# Reading a nanobody interface on the phosphohistidine phosphatase SixA

The target, SixA from the Terrabacteria group: MEIYFLRHGEAVDAPPGGSDAERELTEKGHRQSAKVAGWLTANKMGFDCIVCSGRKRAQQTAEPVAEALGMQIITDGRLSGGWLTVAALADLLEELGAPERVLLVGHEPDFSEMVELLTGGVIDMKKGALAAVRCDEVRAGEGIVALLLPPKWL

The starting nanobody: DVQLVESGGGLVNPGGSLRLSCAASGRSVSKDLVGWFRQAPGKEREFVVAIIRGLVITDAVSLEGRFTISRDNAKNTVYLQINSLRPEDTAVYYCASIRRPRTFGRDLEPQFDYWGQGTLVTVSS

A model of the two together, with the target as the first chain:
């Protein structure tokens, strides 16, 4: 199976007293998201599932990708920051029928930590970056880093 | 092998809220993909939102949080909360289910095996 990780694009800061969950993408963040969608389309990439954090900025990042690929968005709170363990990821993928290729849209440090747990690889995921892990099972140390695509190369 | 009955439709004012219910019988739908669709007069039926276990499924073009799906497995019932109702939300709302969806991509609607008869929501203009 292949697990793709997309870090949300650039987002505004929460105003004083504002909600982190409702932080929206900047104009640059929207452009980053559109570029990811364009890259996936140009390379004829497809997914069985798109799973996204409930945070506004992640949803806004996933929307142009899902639209370009004709996909629905699955929202899962385990991607919303601080809850993503190897066991949680394995449970999520089993609940979805063990997809062969999945896109996860979410946050740092969850994603770089998950890539390290799965592969031993230490990666730096910038906002709007895409990474992929290839593995037979969702298990610590069983995976290979198959892609790291910084937003500058989009 | 499952029957779905929608309820809770009616006439509401713009800006109001409504909660629709989809009561399932015949078997548990706790592990099913259960979705809400709607059909406005003269238009094709469109996907609104769905749930599988605790996972919410939405279209790429979000309805901006006005539609919230939830599930009560003890009652074998799925709910659709509609807030900030607008005249364009006027439609017949359908509940549908499938036990083992194959994909969450294009043509989600054709995968659904079981459909309710619908409940009418009318938002006055």
């Amino acid at each position: 199976m292949e697990i793709y990780f997309l870090r949300h694009g650039e987002a505004v800061d929460a105003p004083p007293g504002g909600s982190d969950a409702e932080r929206e993408l900047t104009e640059k963040g929207h452009r980053q998201s559109a570029k990811v969608a364009g890259w996936l389309t140009a390379n004829k990439m497809g997914f069985d599932c798109i799973v996204c954090s409930g945070r506004k900025r992640a949803q806004q990042t996933a929307e142009p990708v899902a639209e370009a690929l004709g996909m629905q968005i699955i929202t899962d709170g385990r991607l919303s920051g601080g809850w993503l363990t190897v066991a949680a990821l394995a449970d999520l993928l089993e609940e979805l029928g063990a997809p062969e290729r999945v896109l996860l849209v979410g946050h740092e440090p969850d994603f770089s930590e998950m890539v390290e747990l799965l592969t031993g690889g230490v990666i730096d995921m910038k906002k709007g970056a895409l990474a992929a892990v290839r593995c037979d099972e969702v298990r610590a140390g069983e995976g290979i880093v198959a892609l790291l695509l910084p937003p500058k190369w989009l | 092998d499952v029957q779905l009955v929608e309820s809770g439709g009616g006439l509401v004012n713009p800006g109001g809220s409504l909660r629709l219910s989809c009561a399932a019988s015949g078997r548990s739908v706790s592990k099913d993909l259960v979705g809400w669709f709607r059909q406005a007069p003269g238009k094709e039926r469109e996907f609104v939102v769905a749930i599988i276990r605790g996972l919410v499924i939405t279209d790429a073009v979000s309805l901006e949080g006005r539609f919230t799906i939830s599930r009560d497995n003890a009652k074998n019932t799925v709910y659709l909360q509609i807030n900030s109702l607008r005249p364009e939300d006027t439609a017949v709302y359908y509940c549908a289910s499938i036990r083992r969806p194959r994909t969450f991509g294009r043509d989600l609607e054709p995968q659904f095996d079981y459909w309710g008869q619908g409940t009418l929501v009318t938002v006055s203009s």

Let's begin with the site, a strand of the target running through Ile73, Ile74 and Thr75, flanked by loops and helices. The binder's CDR2 paired with it backbone to backbone, while the binder's Leu55 and Phe104 lay against the target's Ile74 and Leu96. Nearby sat the target's acidic Asp48, Asp76 and Glu95.

Every structure and outcome here is an unverified prediction, computed rather than measured. Numbering is sequential along each chain, not by an antibody scheme, and mutations always refer to the binder.

## 1. R53N and G105I

The R53N, G105I variant looked like neither a better nor a worse predicted binder than the starting design. Asn53 still rested on the target's Glu95, as arginine had, and added a hydrogen bond to its backbone. Ile105, like glycine, only grazed the target. The binder's Arg106 also gained a hydrogen bond, to the backbone of the target's Met71, yet we saw no net benefit and kept the start.

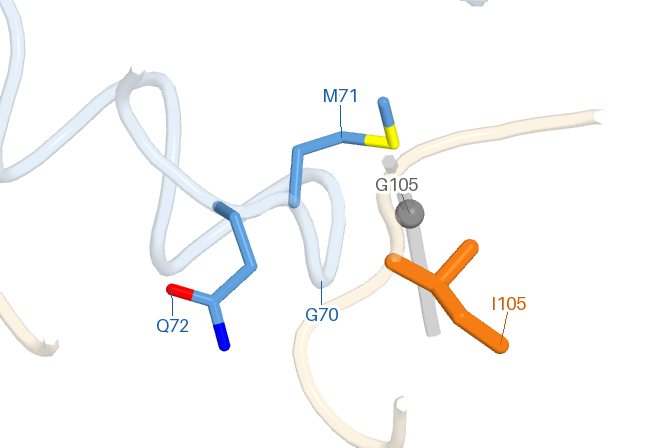
G105I beside the target's Gly70, Met71 and Gln72, with the old side chain gray, the new one orange and target residues blue. Here and below, any dashes link polar atoms that lie close in one sampled model; the description keeps to bonds found in a majority of the models.

## 2. V56T and I57V

Together, V56T and I57V rendered the modelled binder far stickier. Thr56 kept valine's backbone hydrogen bond with the target's Thr75, and Val57 packed where isoleucine had, on the target's Gln72 and Ile74. Elsewhere, the binder's Thr103 met the target's Asp48, and its Leu55 lost the target's Leu92.

These contacts hardly explain so large a gain. Perhaps the smaller valine let the strands settle together, but we cannot credit either mutation alone. Both entered the running best.

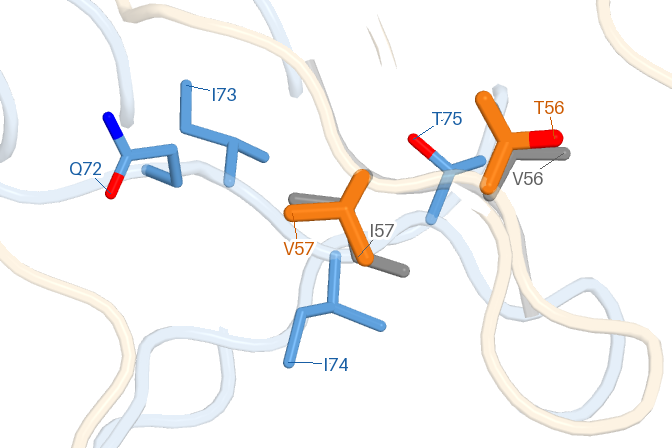
I57V and V56T along the target's Gln72, Ile73, Ile74 and Thr75.

## 3. D59K and R106G

With D59K and R106G installed, the binder was predicted to be roughly equivalent to the running best. Lys59 gave up aspartate's hydrogen bond to the target's Gln72. Gly106 kept the bond to the target's Gly70, which needs only backbone. CDR3 lost its contacts with the target's Asp48, while the binder's Val61 gained one with the target's Glu67. Neither original side chain seemed essential, but we kept both.

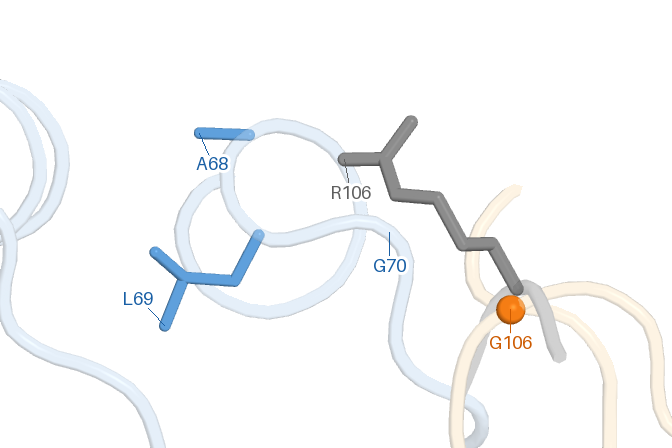
R106G near the target's Ala68, Leu69 and Gly70.

## 4. L55D and F104R

Predicted binding after L55D and F104R was far worse than that of the running best. Leu55 had rested on the target's Ile74 and Asp76, and Phe104 on its Cys49, Ile74 and Leu96. The variant had no reliable placement, so we have no new contacts to read. Putting charges against this largely nonpolar patch was probably costly, though either mutation could have been responsible. We dropped both.

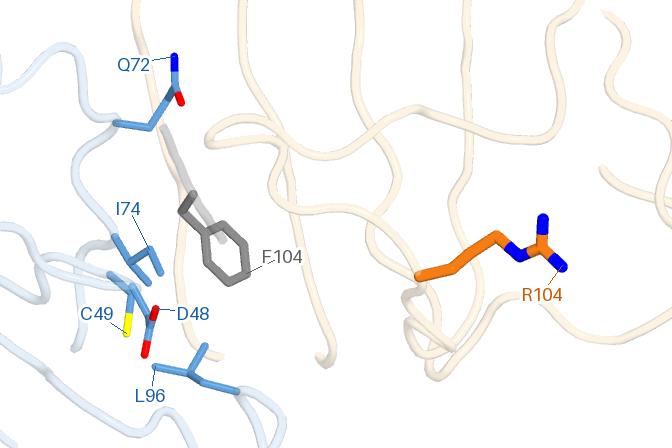
F104R laid onto the earlier design's pose, with the target's Asp48, Cys49, Gln72, Ile74 and Leu96.

## 5. F104K and R106H

The F104K, R106H variant looked like a far worse predicted binder than the running best, and again it could not be placed with confidence. The binder's position 106 had already accepted glycine, so suspicion fell on Lys104, a flexible, charged replacement for a flat hydrophobic ring. Still, histidine was not tested alone. Neither mutation was kept.

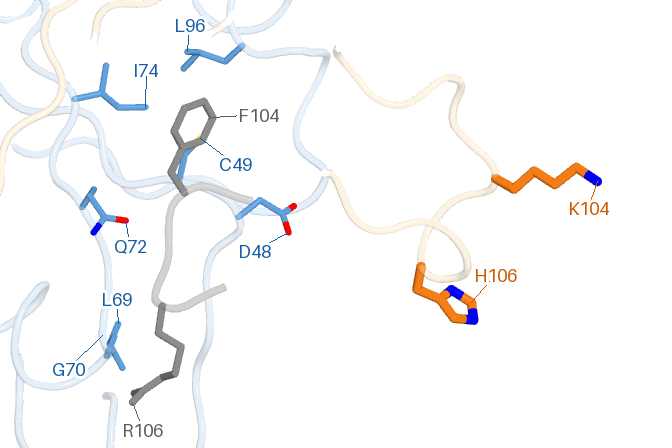
F104K and R106H laid onto the earlier design's pose, near the target's Asp48, Cys49, Gly70, Ile74 and Leu96.

## 6. T103R and F112M

T103R and F112M made the binder stickier in the prediction. Threonine had simply leaned on the target's Asp48. Arg103 kept that contact, reached the target's Met71, and hydrogen-bonded to the backbone of the target's Phe47 and Leu69. Arginine suits such a spot, being long and able to donate hydrogen bonds to carbonyls.

The binder's position 112 had no steady target contact before or after, making Arg103 the likelier, though unproven, contributor. The binder's Phe104 lost the target's Leu96, and its Leu108 eased off the target's Gln72, but this variant became the running best.

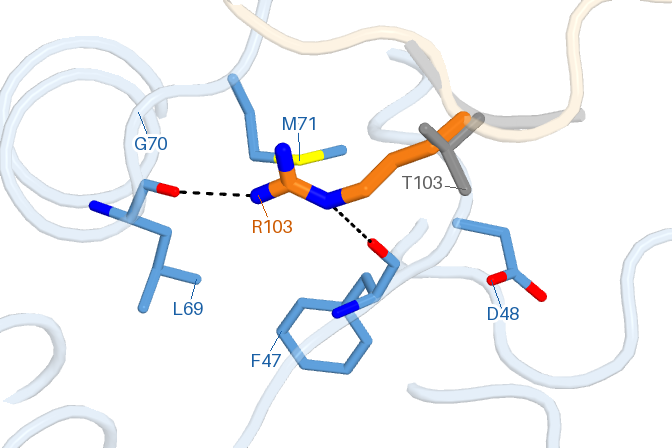
T103R among the target's Phe47, Asp48, Leu69, Gly70 and Met71.

## 7. I52T and R53Y

With I52T and R53Y installed, we had a binder predicted to be inferior. Thr52, like isoleucine, only brushed the target's Glu95 and Leu96, and Tyr53 packed on that glutamate as arginine had. The binder's Phe104 even regained the target's Leu96, so contacts did not explain the decline. Lost charge alone seems unlikely, since neutral Asn53 had been tolerated earlier. We kept neither mutation.

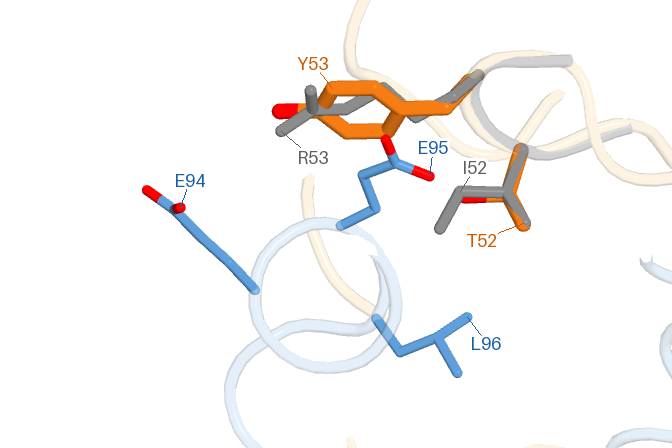
R53Y and I52T beside the target's Glu94, Glu95 and Leu96.

## 8. L55E

Computed binding after L55E fell far below that of the running best. Leucine had packed on the target's Ile74 and Asp76, whereas the glutamate variant found no dependable position on the target. Here a single mutation was enough. A carboxylate would probably be poorly solvated against that isoleucine and repelled by that aspartate, which also fits the earlier result with Asp55. Leucine stayed.

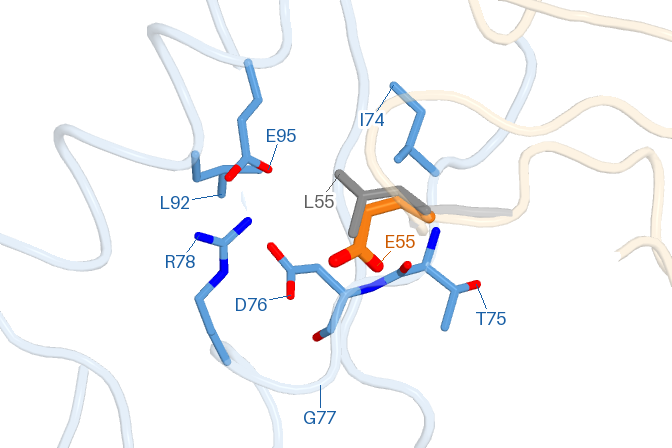
L55E laid onto the earlier design's pose, near the target's Ile74, Asp76, Arg78, Leu92 and Glu95.

## 9. L55M

The L55M variant looked like a better predicted binder than the running best. Methionine kept leucine's contacts with the target's Ile74 and Asp76 and extended to its Leu92 and Leu96. The binder's Phe104 also returned to the target's Leu96. A longer, flexible, nonpolar side chain apparently filled this patch more completely, and we carried Met55 forward.

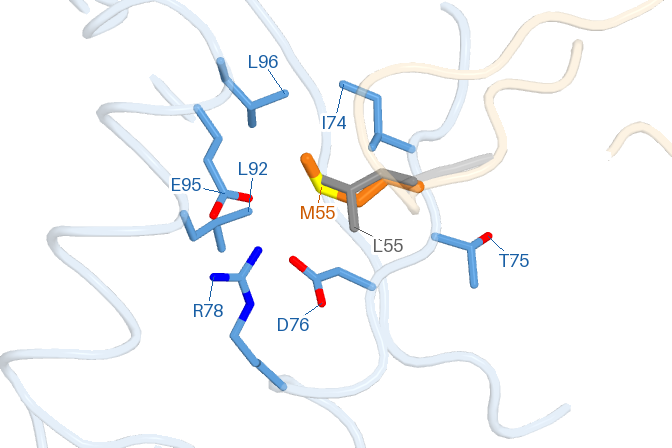
L55M with the target's Ile74, Asp76, Leu92, Glu95 and Leu96.

## 10. V57L and D59Y

V57L and D59Y left the modelled binder far less sticky. Leu57 touched the target's Gln72 and Ile74, as valine had. Tyr59 traded a hydrogen bond to the target's Gln72 for packing on it and on Met71, and the binder's Ile52 lost contact with the target's Leu96.

Lys59 had forfeited the same bond without evident harm, so I suspect bulk beside the paired strands. That would fit the gain when Val57 replaced isoleucine, although neither position was isolated. Both mutations were dropped.

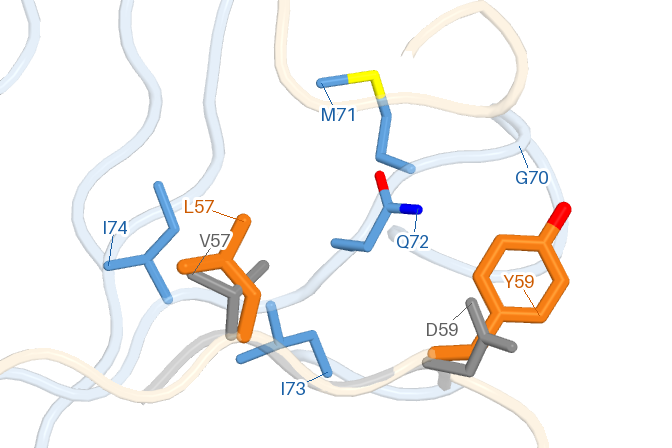
V57L and D59Y along the target's Gly70, Met71, Gln72, Ile73 and Ile74.

## 11. T56I

With T56I installed, the binder was expected to be about equivalent to the running best. Both residues made the same backbone hydrogen bond with the target's Thr75, and neither side chain packed on the target. Threonine's hydroxyl therefore seemed dispensable, hinting that I57V had been the more useful half of that earlier pair. Thr56 stayed.

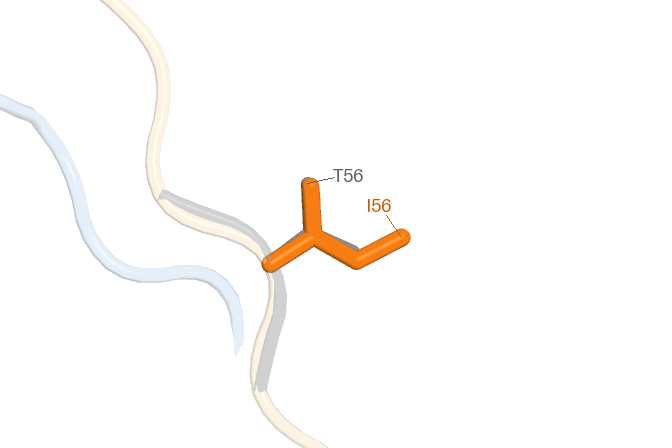
T56I, with no target residue close enough to be drawn.

## 12. T58G

Predicted binding after T58G was worse than that of the running best. Glycine preserved the backbone hydrogen bond with the target's Ile73, but the neighbours shifted. The binder's Ile52 lost the target's Leu96, its Asp59 lost the bond to the target's Gln72, and its Val61 replaced Ala60 against the target's Glu63. Glycine is flexible and forms strands poorly, so it may have loosened this segment. We kept threonine.

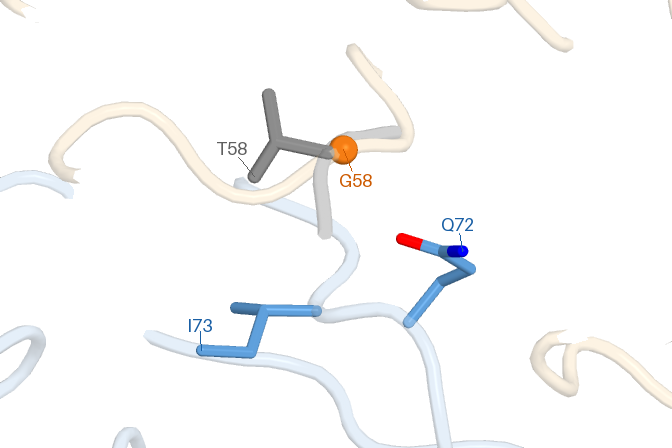
T58G opposite the target's Gln72 and Ile73.

## 13. R100K

The R100K variant looked like neither a stronger nor a weaker predicted binder than the running best. Arginine had hydrogen-bonded to the backbone of the target's Gly97, while lysine made no lasting contact. That bond apparently contributed little, perhaps because water could replace it. The running best was unchanged.

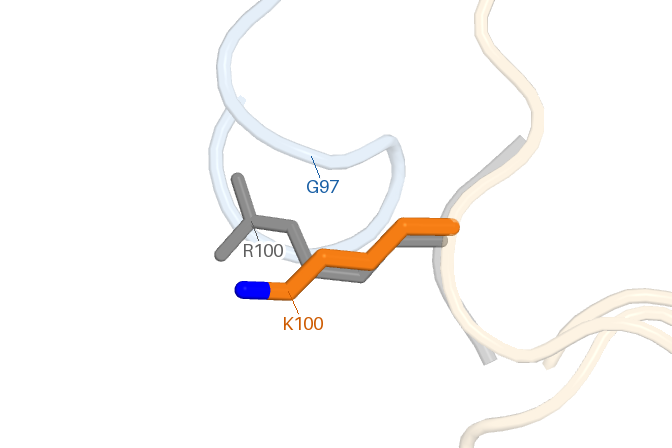
R100K near the target's Gly97.

## 14. F104H and L108Q

F104H and L108Q rendered the binder far less sticky in the prediction, with no trustworthy pose. Leu108 had only skimmed the target's Gln72, whereas Phe104 had covered its Cys49, Ile74 and Leu96. Histidine keeps a ring, but a smaller, more polar one. Every replacement of Phe104 went badly, suggesting a need for hydrophobic bulk, though each came with a second mutation. We discarded this pair.

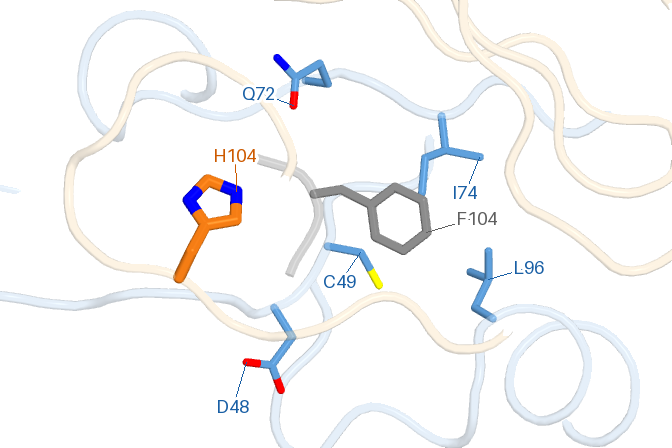
F104H laid onto the earlier design's pose, with the target's Asp48, Cys49, Gln72, Ile74 and Leu96.

## 15. T58Q and R100F

With T58Q and R100F installed, the binder was predicted to be on par with the running best. Gln58 kept the backbone bond with the target's Ile73, and Phe100 exchanged arginine's hydrogen bond for packing on the target's Leu96 and Gly97.

As with Gly58, the binder's Asp59 lost its bond to the target's Gln72, and its Ala60 left the target's Glu63. Those losses alone therefore probably did not explain glycine's penalty, unless Phe100 compensated here. Neither mutation was adopted.

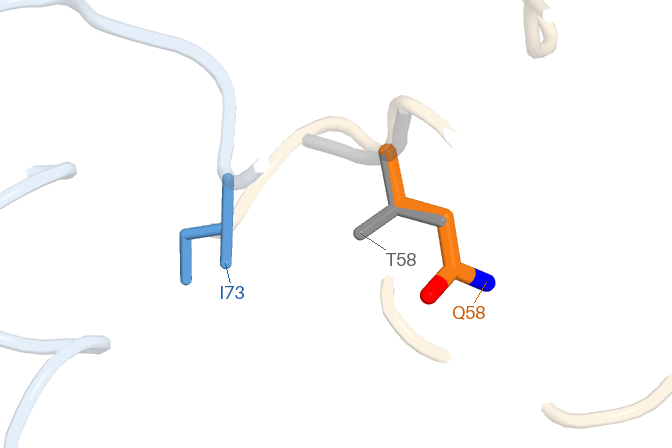
T58Q opposite the target's Ile73.

## What this target wants

The best design overall was the ninth variant, carrying L55M, V56T, I57V, T103R and F112M. It had a confidently modelled interface and was predicted to bind far better than the start.

Its sequence: DVQLVESGGGLVNPGGSLRLSCAASGRSVSKDLVGWFRQAPGKEREFVVAIIRGMTVTDAVSLEGRFTISRDNAKNTVYLQINSLRPEDTAVYYCASIRRPRRFGRDLEPQMDYWGQGTLVTVSS

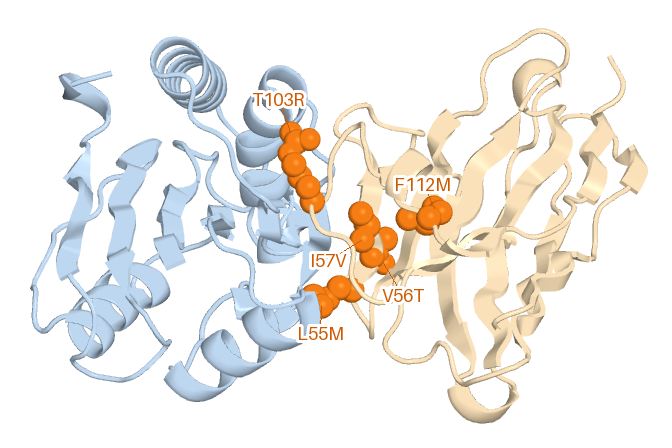
The final complex, with the target pale blue, the binder pale orange and side chains that differ from the start as orange spheres.

So what should we take home? The predictions favor nonpolar cover for the target's patch around Ile74 and Leu96, supplied by the binder's Met55 and Phe104. They favor backbone pairing from binder positions 56 and 58 to the target's Thr75 and Ile73, probably with a compact valine at 57. They also appear to favor a long arginine at 103, lying against the target's Asp48 and Met71, although its hydrogen bonds did not persist in the final model.

Binder positions 56, 100 and 106 seemed more forgiving. The predictions argue against acidic residues at 55, charged or polar replacements at 104, glycine at 58, the Thr52 and Tyr53 pair, and added bulk at 57 and 59 together.